Designing a minibinder against an auxin-responsive protein

The surface our binder covers is a stretch of beta strand with neighbouring loops and helices, where hydrophobic side chains lie beside a run of acidic ones. It belongs to an auxin-responsive protein from flowering plants, and the 77-residue minibinder meets it with its second helix.

Target sequence: MKPPVRTYTKVQKQGSVGRSIDVTGFRDYHELRSAIACMFGLQGKLEHPGSSDWKLVYVDYENDVLLVGDDPWEEFINCVRCIRILSPSEVQQMSENGMHVLNDCIQAA

Starting binder: PHEFLIKYVKKELKKIMSENPKQPQIIRLKFNNLARRVRVELREELGASEEEVAKMTEILKRIFQEALDEQKAKEAQ

Co-folded model of the target and the binder:
């Protein structure tokens, strides 16, 4: 099932006030990553996924936790439910299936 | 069932594991993306029923677990 058009997407980071964005307002992953980095003061940490240990993940409407950027952009914007910024330490401590990321997404709603 | 998709997933999983050594959380996240793409392919290109999608999902979970078990066995030696 596709999410409704114009549904805003929550962006979460541990220890920060969450933000809401409209992912359809961006043209590609680079614009999205740059905007999120600016919002959370993480310039340089999110823009180039292979060059940093910070990870941008998302929860889809099938409740899977996925890396941002591995899918075609059009598929991503149609399935994203919420986005989570993970610090390097959070990546190391992430549960086997990412259950805490999923639970945080649901709880923030 | 769709043996070509299974062969494709196994090949891609080996690449993911070789490119992300000792990073099981990252391997799982990348495999989740791969599995999602397979479900999309089944539904949209192959006209699969939801029952067929669910059966493939269980097969993919088994493939992933077997790969993790094999890697853990190698590391224990």
């Amino acid at each position: 099932m596709k999410p409704p058009v114009r549904t805003y997407t929550k962006v979460q980071k541990q220890g920060s006030v969450g933000r809401s964005i409209d992912v359809t307002g961006f043209r590609d992953y680079h614009e999205l990553r740059s905007a999120i980095a600016c919002m959370f003061g993480l310039q340089g940490k999110l823009e180039h996924p292979g060059s940093s240990d910070w990870k941008l993940v998302y929860v889809d409407y099938e409740n899977d936790v996925l890396l941002v950027g591995d899918d075609p952009w059009e598929e991503f914007i149609n399935c994203v439910r919420c986005i989570r910024i993970l610090s390097p330490s959070e990546v190391q401590q992430m549960s086997e299936n990412g259950m805490h990321v999923l639970n945080d997404c649901i709880q923030a709603a | 069932p769709h043996e070509f998709l299974i062969k494709y997933v196994k090949k891609e999983l080996k690449k993911i594991m070789s490119e992300n050594p000792k990073q099981p959380q990252i391997i799982r996240l990348k495999f989740n993306n791969l599995a999602r793409r397979v479900r999309v392919e089944l539904r949209e290109e192959l006209g699969a029923s939801e029952e067929e999608v669910a059966k493939m999902t269980e097969i993919l979970k088994r493939i992933f677990q077997e790969a993790l078990d094999e890697q853990k066995a190698k590391e224990a030696q």

All structures and binding changes here come from computer predictions of each variant's interface, not from measurements. Each design mutates the best design so far and is compared with it.

1. How would you classify the predicted effect of L29N with R39D on affinity: enhancing, neutral or detrimental? Result: strongly detrimental. In the starting binder, Leu29 nestles among the target's Val57, Val65, Leu67 and Met94, while Arg39 forms salt bridges with its Glu62 and Asp64. The variant cannot be placed reliably. A polar group in a greasy patch and an acid facing acids are both plausible causes, and we cannot separate them.

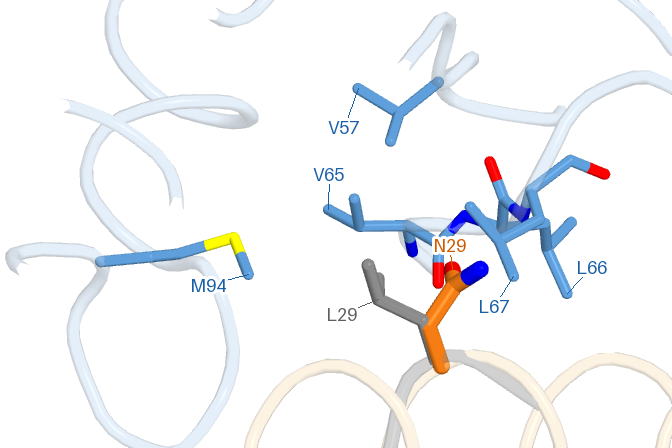
L29N, laid onto the earlier design's pose near Val57, Val65, Leu67 and Met94, with the old side chain gray, the new one orange and target residues blue. Each close-up shows one of several predicted models, with close polar atoms joined by dashes; only those that persist from model to model count as bonds in the text.

2. Could you say whether N33Q with R37Q is favourable for predicted binding? Result: no, unfavourable. Like Asn33, the binder's Gln33 hydrogen-bonds to the target's Asp71, but it loses the bond to the Leu67 backbone. Gln37 only grazes Asp71, giving up Arg37's salt bridge there and its bond to the Asp70 backbone. Binder Arg36 also trades target Glu75 and Cys79 for Tyr58. The thinner polar network probably explains the decline.

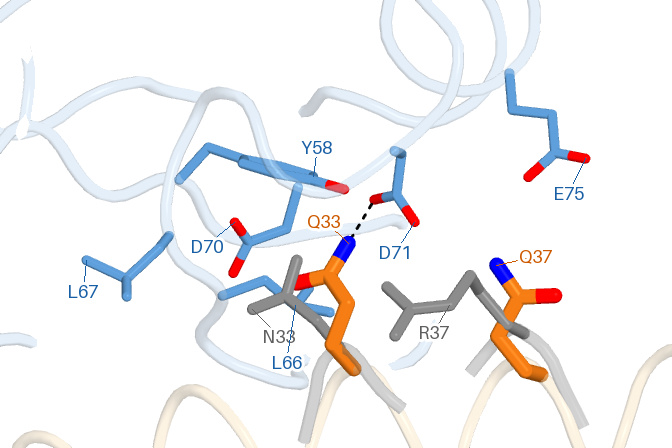
N33Q and R37Q with the target's Leu66, Leu67, Asp70 and Asp71.

3. Is the design with R28Q and L29I predicted to bind better, worse or the same? Result: worse. The binder's Arg28 lies against the target's Glu96 and Asn97, holding Glu96 by a salt bridge and a backbone hydrogen bond. Glutamine removes that charge, and isoleucine branches closer to the backbone than leucine, which might spoil the hydrophobic fit. With no dependable model of the complex, neither mutation can be singled out.

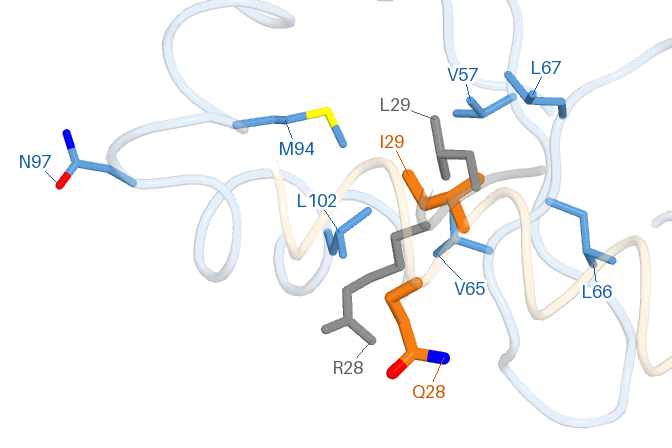
R28Q and L29I with the target's Val57, Val65, Leu67, Met94 and Asn97.

4. True or false: Q25D weakens predicted binding. Result: true, and by a lot. The binder's Gln25 hydrogen-bonds to the backbone of target Gln92 and rests against Met94. The variant's placement is uncertain, but aspartate is shorter, charged and unable to donate a hydrogen bond, so it plausibly cannot do the same job.

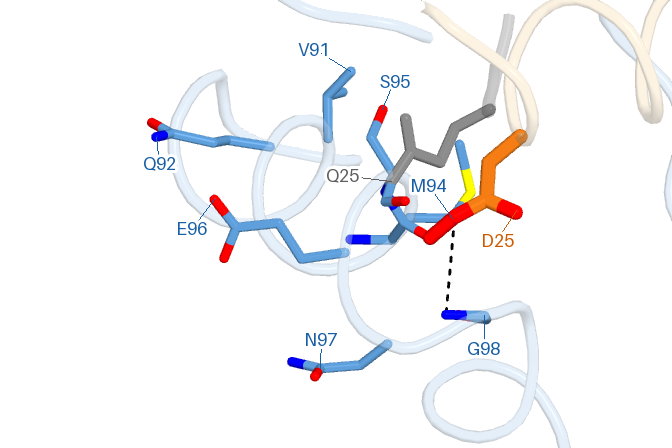
Q25D with the target's Val91, Gln92, Met94 and Glu96.

5. Are K30V and N33Y together predicted to be enhancing, neutral or detrimental? Result: detrimental. The binder's Lys30 touches target Leu67 and pairs with Asp70, while Asn33 fits against Leu66 and Asp70 and bonds to Leu67 and Asp71. No convincing complex emerges for the variant. Tyrosine may be too bulky for asparagine's niche, though valine's contribution is unknown.

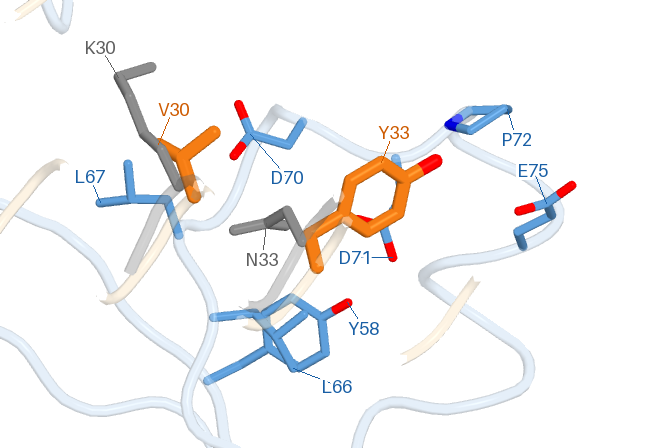
K30V and N33Y with the target's Leu66, Leu67, Asp70 and Asp71.

6. Would you expect R36E to favour binding? Result: no, it is predicted to be highly unfavourable. The binder's Arg36 lies along the target's Leu66 and Cys79 and forms salt bridges with Asp71 and Glu75. The glutamate variant finds no settled position, probably because an acid cannot replace arginine's interactions and is repelled by its former partners.

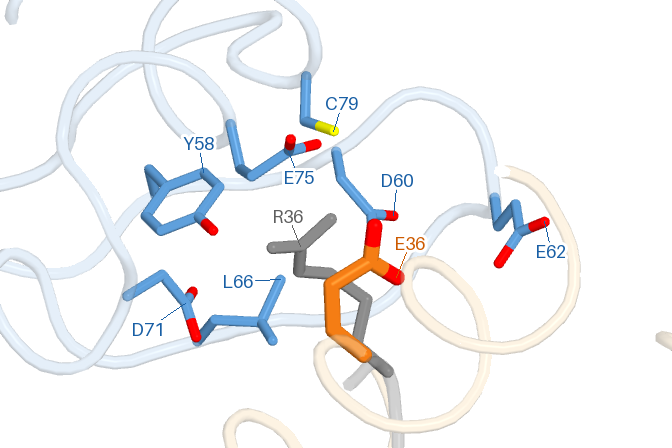
R36E with the target's Leu66, Asp71, Glu75 and Cys79.

7. With V40G and Q65H, is modelled binding better, worse or the same? Result: worse. The binder's Val40 just brushes target Glu75, and Gln65, on the third helix, has no consistent target contact. Such sparse contacts do not explain the decline, and the variant's binding mode is unresolved. One possibility is that flexible glycine destabilises the binding helix.

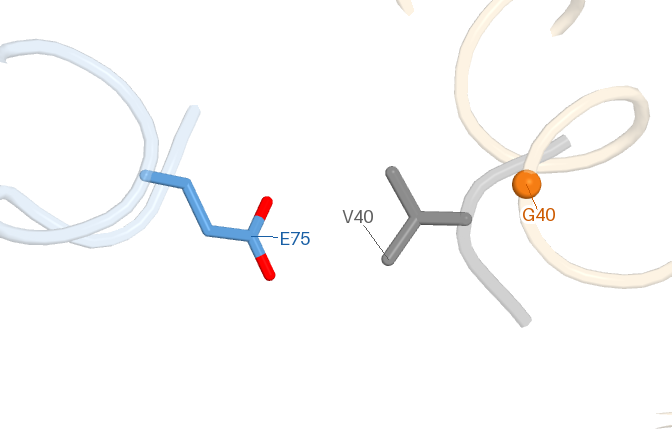
V40G beside the target's Glu75.

8. True or false: K30E makes for a weaker binder in the prediction. Result: false, it becomes stronger. The binder's Glu30 keeps the contact with target Leu67 but loses the salt bridge to Asp70. Binder Asn33 settles against Leu67 and loses its bond to Asp71, Arg36 leaves target Cys79, and binder Glu44 comes near the like-charged Glu75. These contacts do not account for the gain. K30E is carried forward.

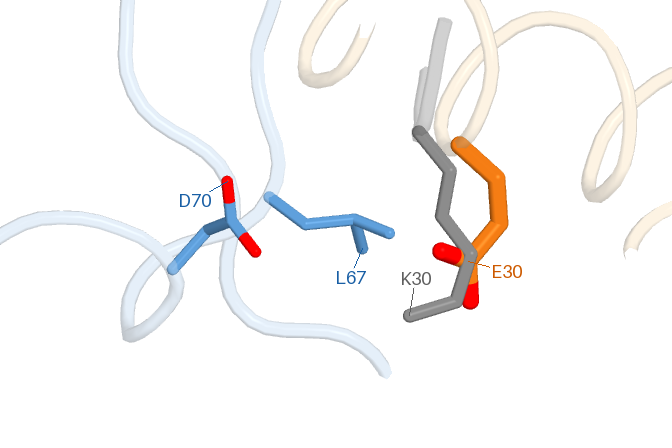
K30E with the target's Leu67 and Asp70.

9. How should we classify R37Y for predicted affinity? Result: strongly detrimental. In the best design so far, the binder's Arg37 makes only glancing contact with the target's Asp70 and Asp71, yet the tyrosine variant cannot be positioned with any assurance. As with the earlier glutamine, a positive charge disappears beside two acids, which may matter even without close contact. The ring's bulk could add to the cost.

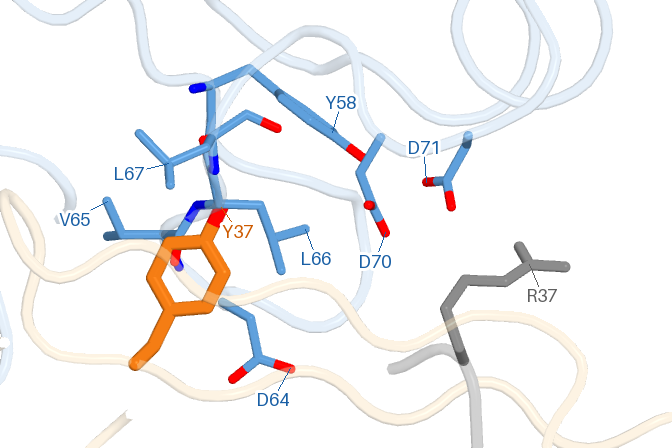
R37Y, laid onto the earlier design's pose, with the target's Leu66, Leu67, Asp70 and Asp71.

10. Could you say whether N20Y with E44R helps predicted binding? Result: yes, it is favourable. Binder position 20, in a loop, makes no lasting target contact as either residue. At position 44, a glutamate close to target Glu75 becomes an arginine that forms a salt bridge with it. Meanwhile binder Arg36 releases Glu75, and Arg37 leans against target Asp70. Turning repulsion into attraction is a likely explanation, although neither mutation is tested alone. Both are carried forward.

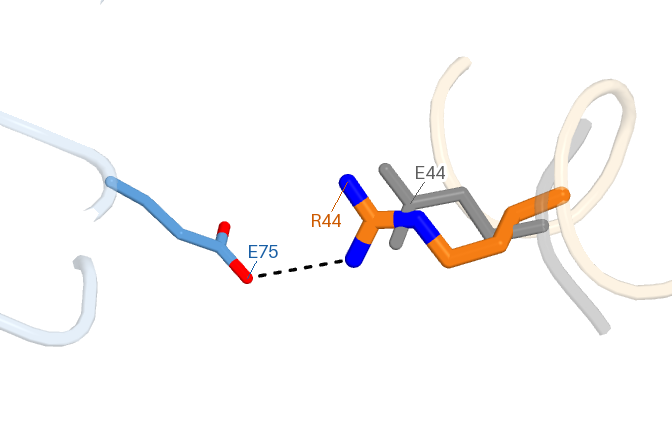
E44R beside the target's Glu75.

11. Do Q23D and R28Q leave predicted binding better, worse or the same? Result: worse. The binder's loop residue Gln23 has no regular partner, and Asp23 only skims target Gln92. Gln28 rests against target Asn97, giving up Arg28's salt bridge and backbone bond to Glu96. Both mutations make the binder more negative against an acidic surface, which may hurt, but the pair cannot tell us which is responsible.

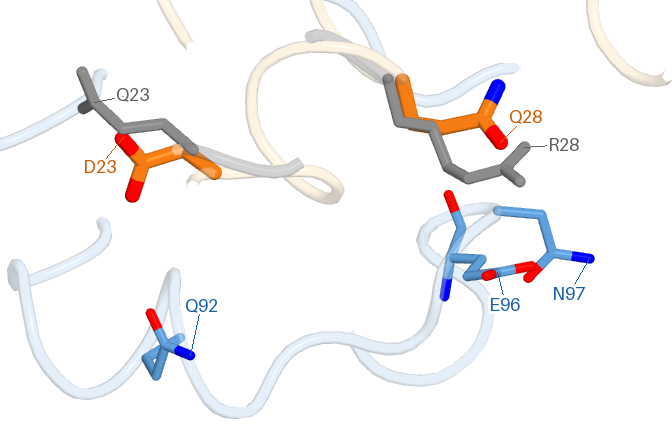
Q23D and R28Q with the target's Gln92, Glu96 and Asn97.

12. True or false: E30K with V40K weakens modelled binding. Result: false, it strengthens it. The binder's restored Lys30 touches target Leu67 and regains the Asp70 salt bridge, while position 40 has no stable contact before or after. Binder Gln25 gains contact with target Gln92, and Arg36 bonds to Tyr58, but Leu29 loses Val57, and Asn33 loses Leu66 and the Leu67 backbone. Added positive charge may help, yet glutamate earlier beats lysine at position 30, so the credit belongs to the pair in this background. Both are carried forward.

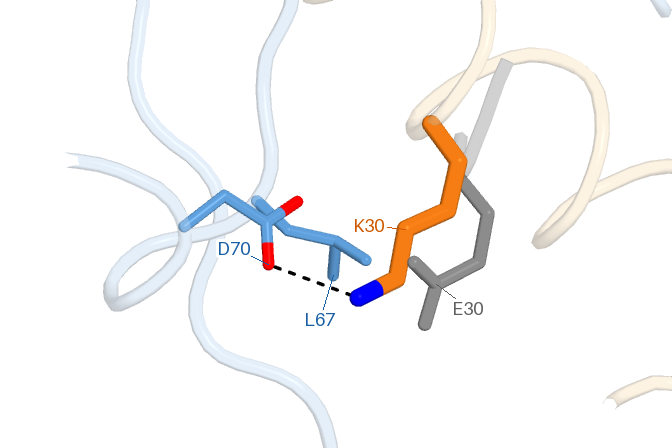
E30K with the target's Leu67 and Asp70.

13. Is L29F enhancing, neutral or detrimental for computed affinity? Result: about neutral. The binder's Phe29 keeps leucine's contacts with the target's Val65, Leu67 and Met94 and also reaches Val57 and Leu86. However, binder Gln25 loses its hold on target Gln92, including the backbone hydrogen bond. The patch seems to accept a larger hydrophobic group, with the gain perhaps cancelled nearby. Leu29 stays.

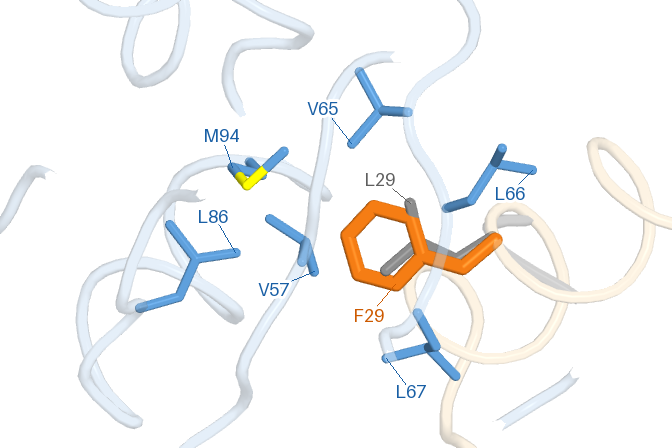
L29F with the target's Val57, Val65, Leu67, Leu86 and Met94.

14. Would you call Q25R a favourable mutation? Result: no, it is predicted to be very unfavourable. The binder's Arg25 still touches target Met94, but hydrogen-bonds to that residue's backbone and abandons Gln92. Since both a shorter acid and a longer base fare badly here, the site appears to suit glutamine's particular reach and neutral amide.

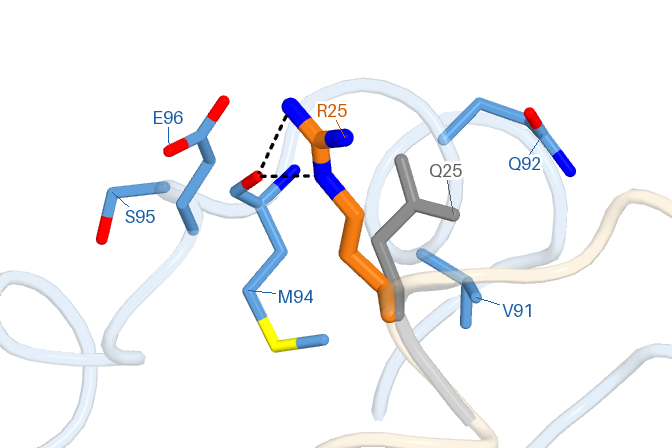
Q25R with the target's Val91, Gln92 and Met94.

15. Is the R36Y design predicted to be better, worse or the same? Result: far worse. The binder's Arg36 now bonds to target Tyr58 and forms salt bridges with Asp60 and Asp71. Tyr36 touches Leu66 and Asp71 but makes none of those polar links. Elsewhere, binder Ile26, Leu29 and Asn33 gain contact with the target's Val91, Val57 and Leu66 respectively, while Leu29 loses Val65. Taken with R36E, this suggests that packing cannot substitute for arginine's charge and hydrogen bonding.

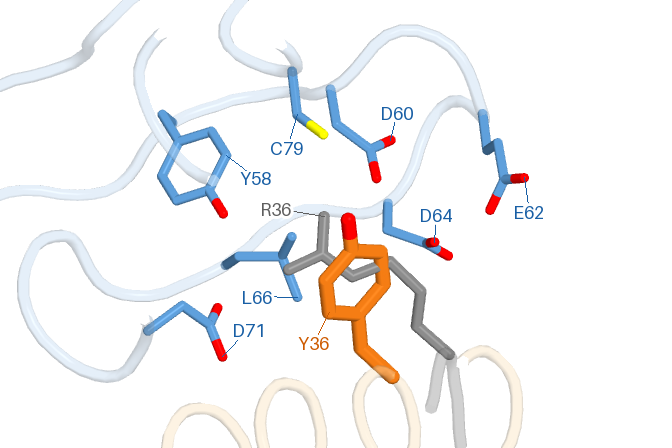
R36Y with the target's Tyr58, Asp60, Leu66 and Asp71.

16. True or false: I26F with N33E weakens predicted binding. Result: true, it becomes much weaker. The binder's Ile26 sits against target Lys55, and Asn33 hydrogen-bonds to Asp71. The variant yields no trustworthy arrangement. Glutamate would put an acid beside the target's Asp70 and Asp71, and phenylalanine may crowd its site, so either could be at fault.

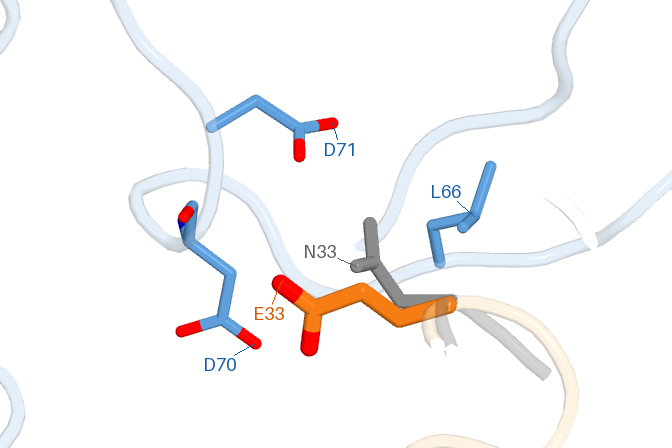
N33E with the target's Leu66, Asp70 and Asp71.

17. How would you classify the predicted effect of R28Q on its own? Result: enhancing. In the best design so far, the binder's Arg28 touches target Glu96 and bonds to its backbone, but no longer forms the salt bridge. Gln28 shifts to target Asn97, and binder Asn33 regains contact with Leu66. Arginine may have less to lose here, though the contacts do not clearly explain the gain. The earlier declines with R28Q could reflect its partner mutations or the different backgrounds. R28Q is carried forward.

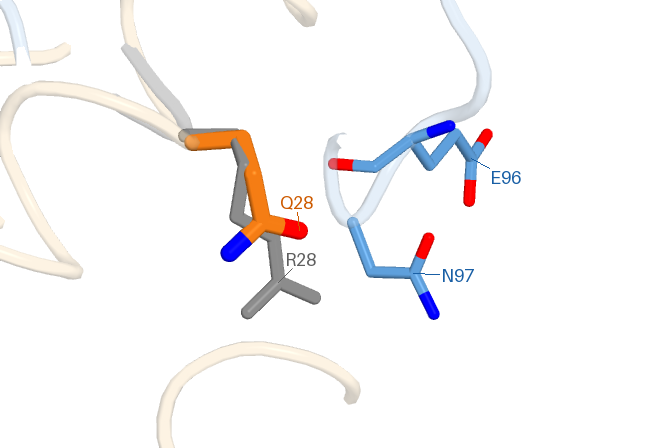
R28Q with the target's Glu96 and Asn97.

The best design overall is this last one, which differs from the start by N20Y, R28Q, V40K and E44R. Its predicted binding is far better than the starting binder's, and its interface is modelled with confidence.

Final binder: PHEFLIKYVKKELKKIMSEYPKQPQIIQLKFNNLARRVRKELRRELGASEEEVAKMTEILKRIFQEALDEQKAKEAQ

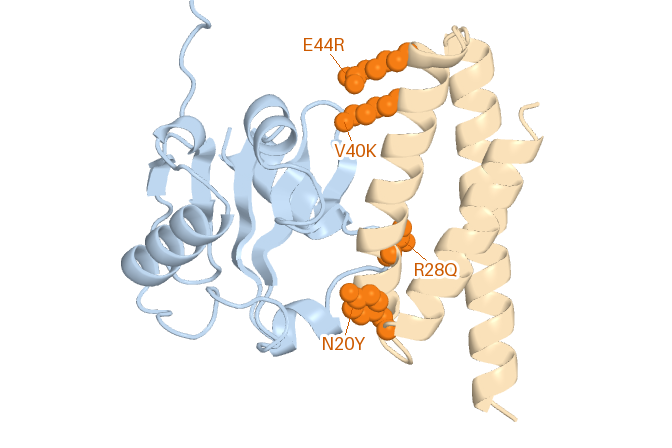
The final complex, with the target pale blue, the binder pale orange and side chains that differ from the start as orange spheres.

So what does this target want? The predictions favor a helix that presents positive charge to its acidic stretch. In the final model, the binder's Arg36 engages the target's Tyr58, Asp60 and Asp71, and Arg37 also pairs with Asp71. Binder Arg39 meets target Glu62 and Asp64, Arg43 meets Glu62, and Lys40 now reaches Glu75, where Arg44 no longer shows a contact. The evidence is clearest for arginine at positions 36 and 37.

The predictions also favor a hydrophobic residue at binder position 29, leucine or equally phenylalanine, against the target's Val65, Leu67 and Met94. Neutral amides supply hydrogen bonds: binder Gln25 to the target's Gln92 backbone, Asn32 to the Val65 backbone and Asn33 to Asp71. Asn32 and Arg43 are never varied, and Asn33 only alongside other mutations.

The mutations to avoid, on these predictions, are aspartate or arginine at binder position 25, glutamate or tyrosine at 36, and tyrosine at 37. Positive charge is not favored everywhere: glutamine is preferred at 28 in the final background, and position 30 features in predicted gains as both glutamate and lysine, so each needs judging with the rest of the design.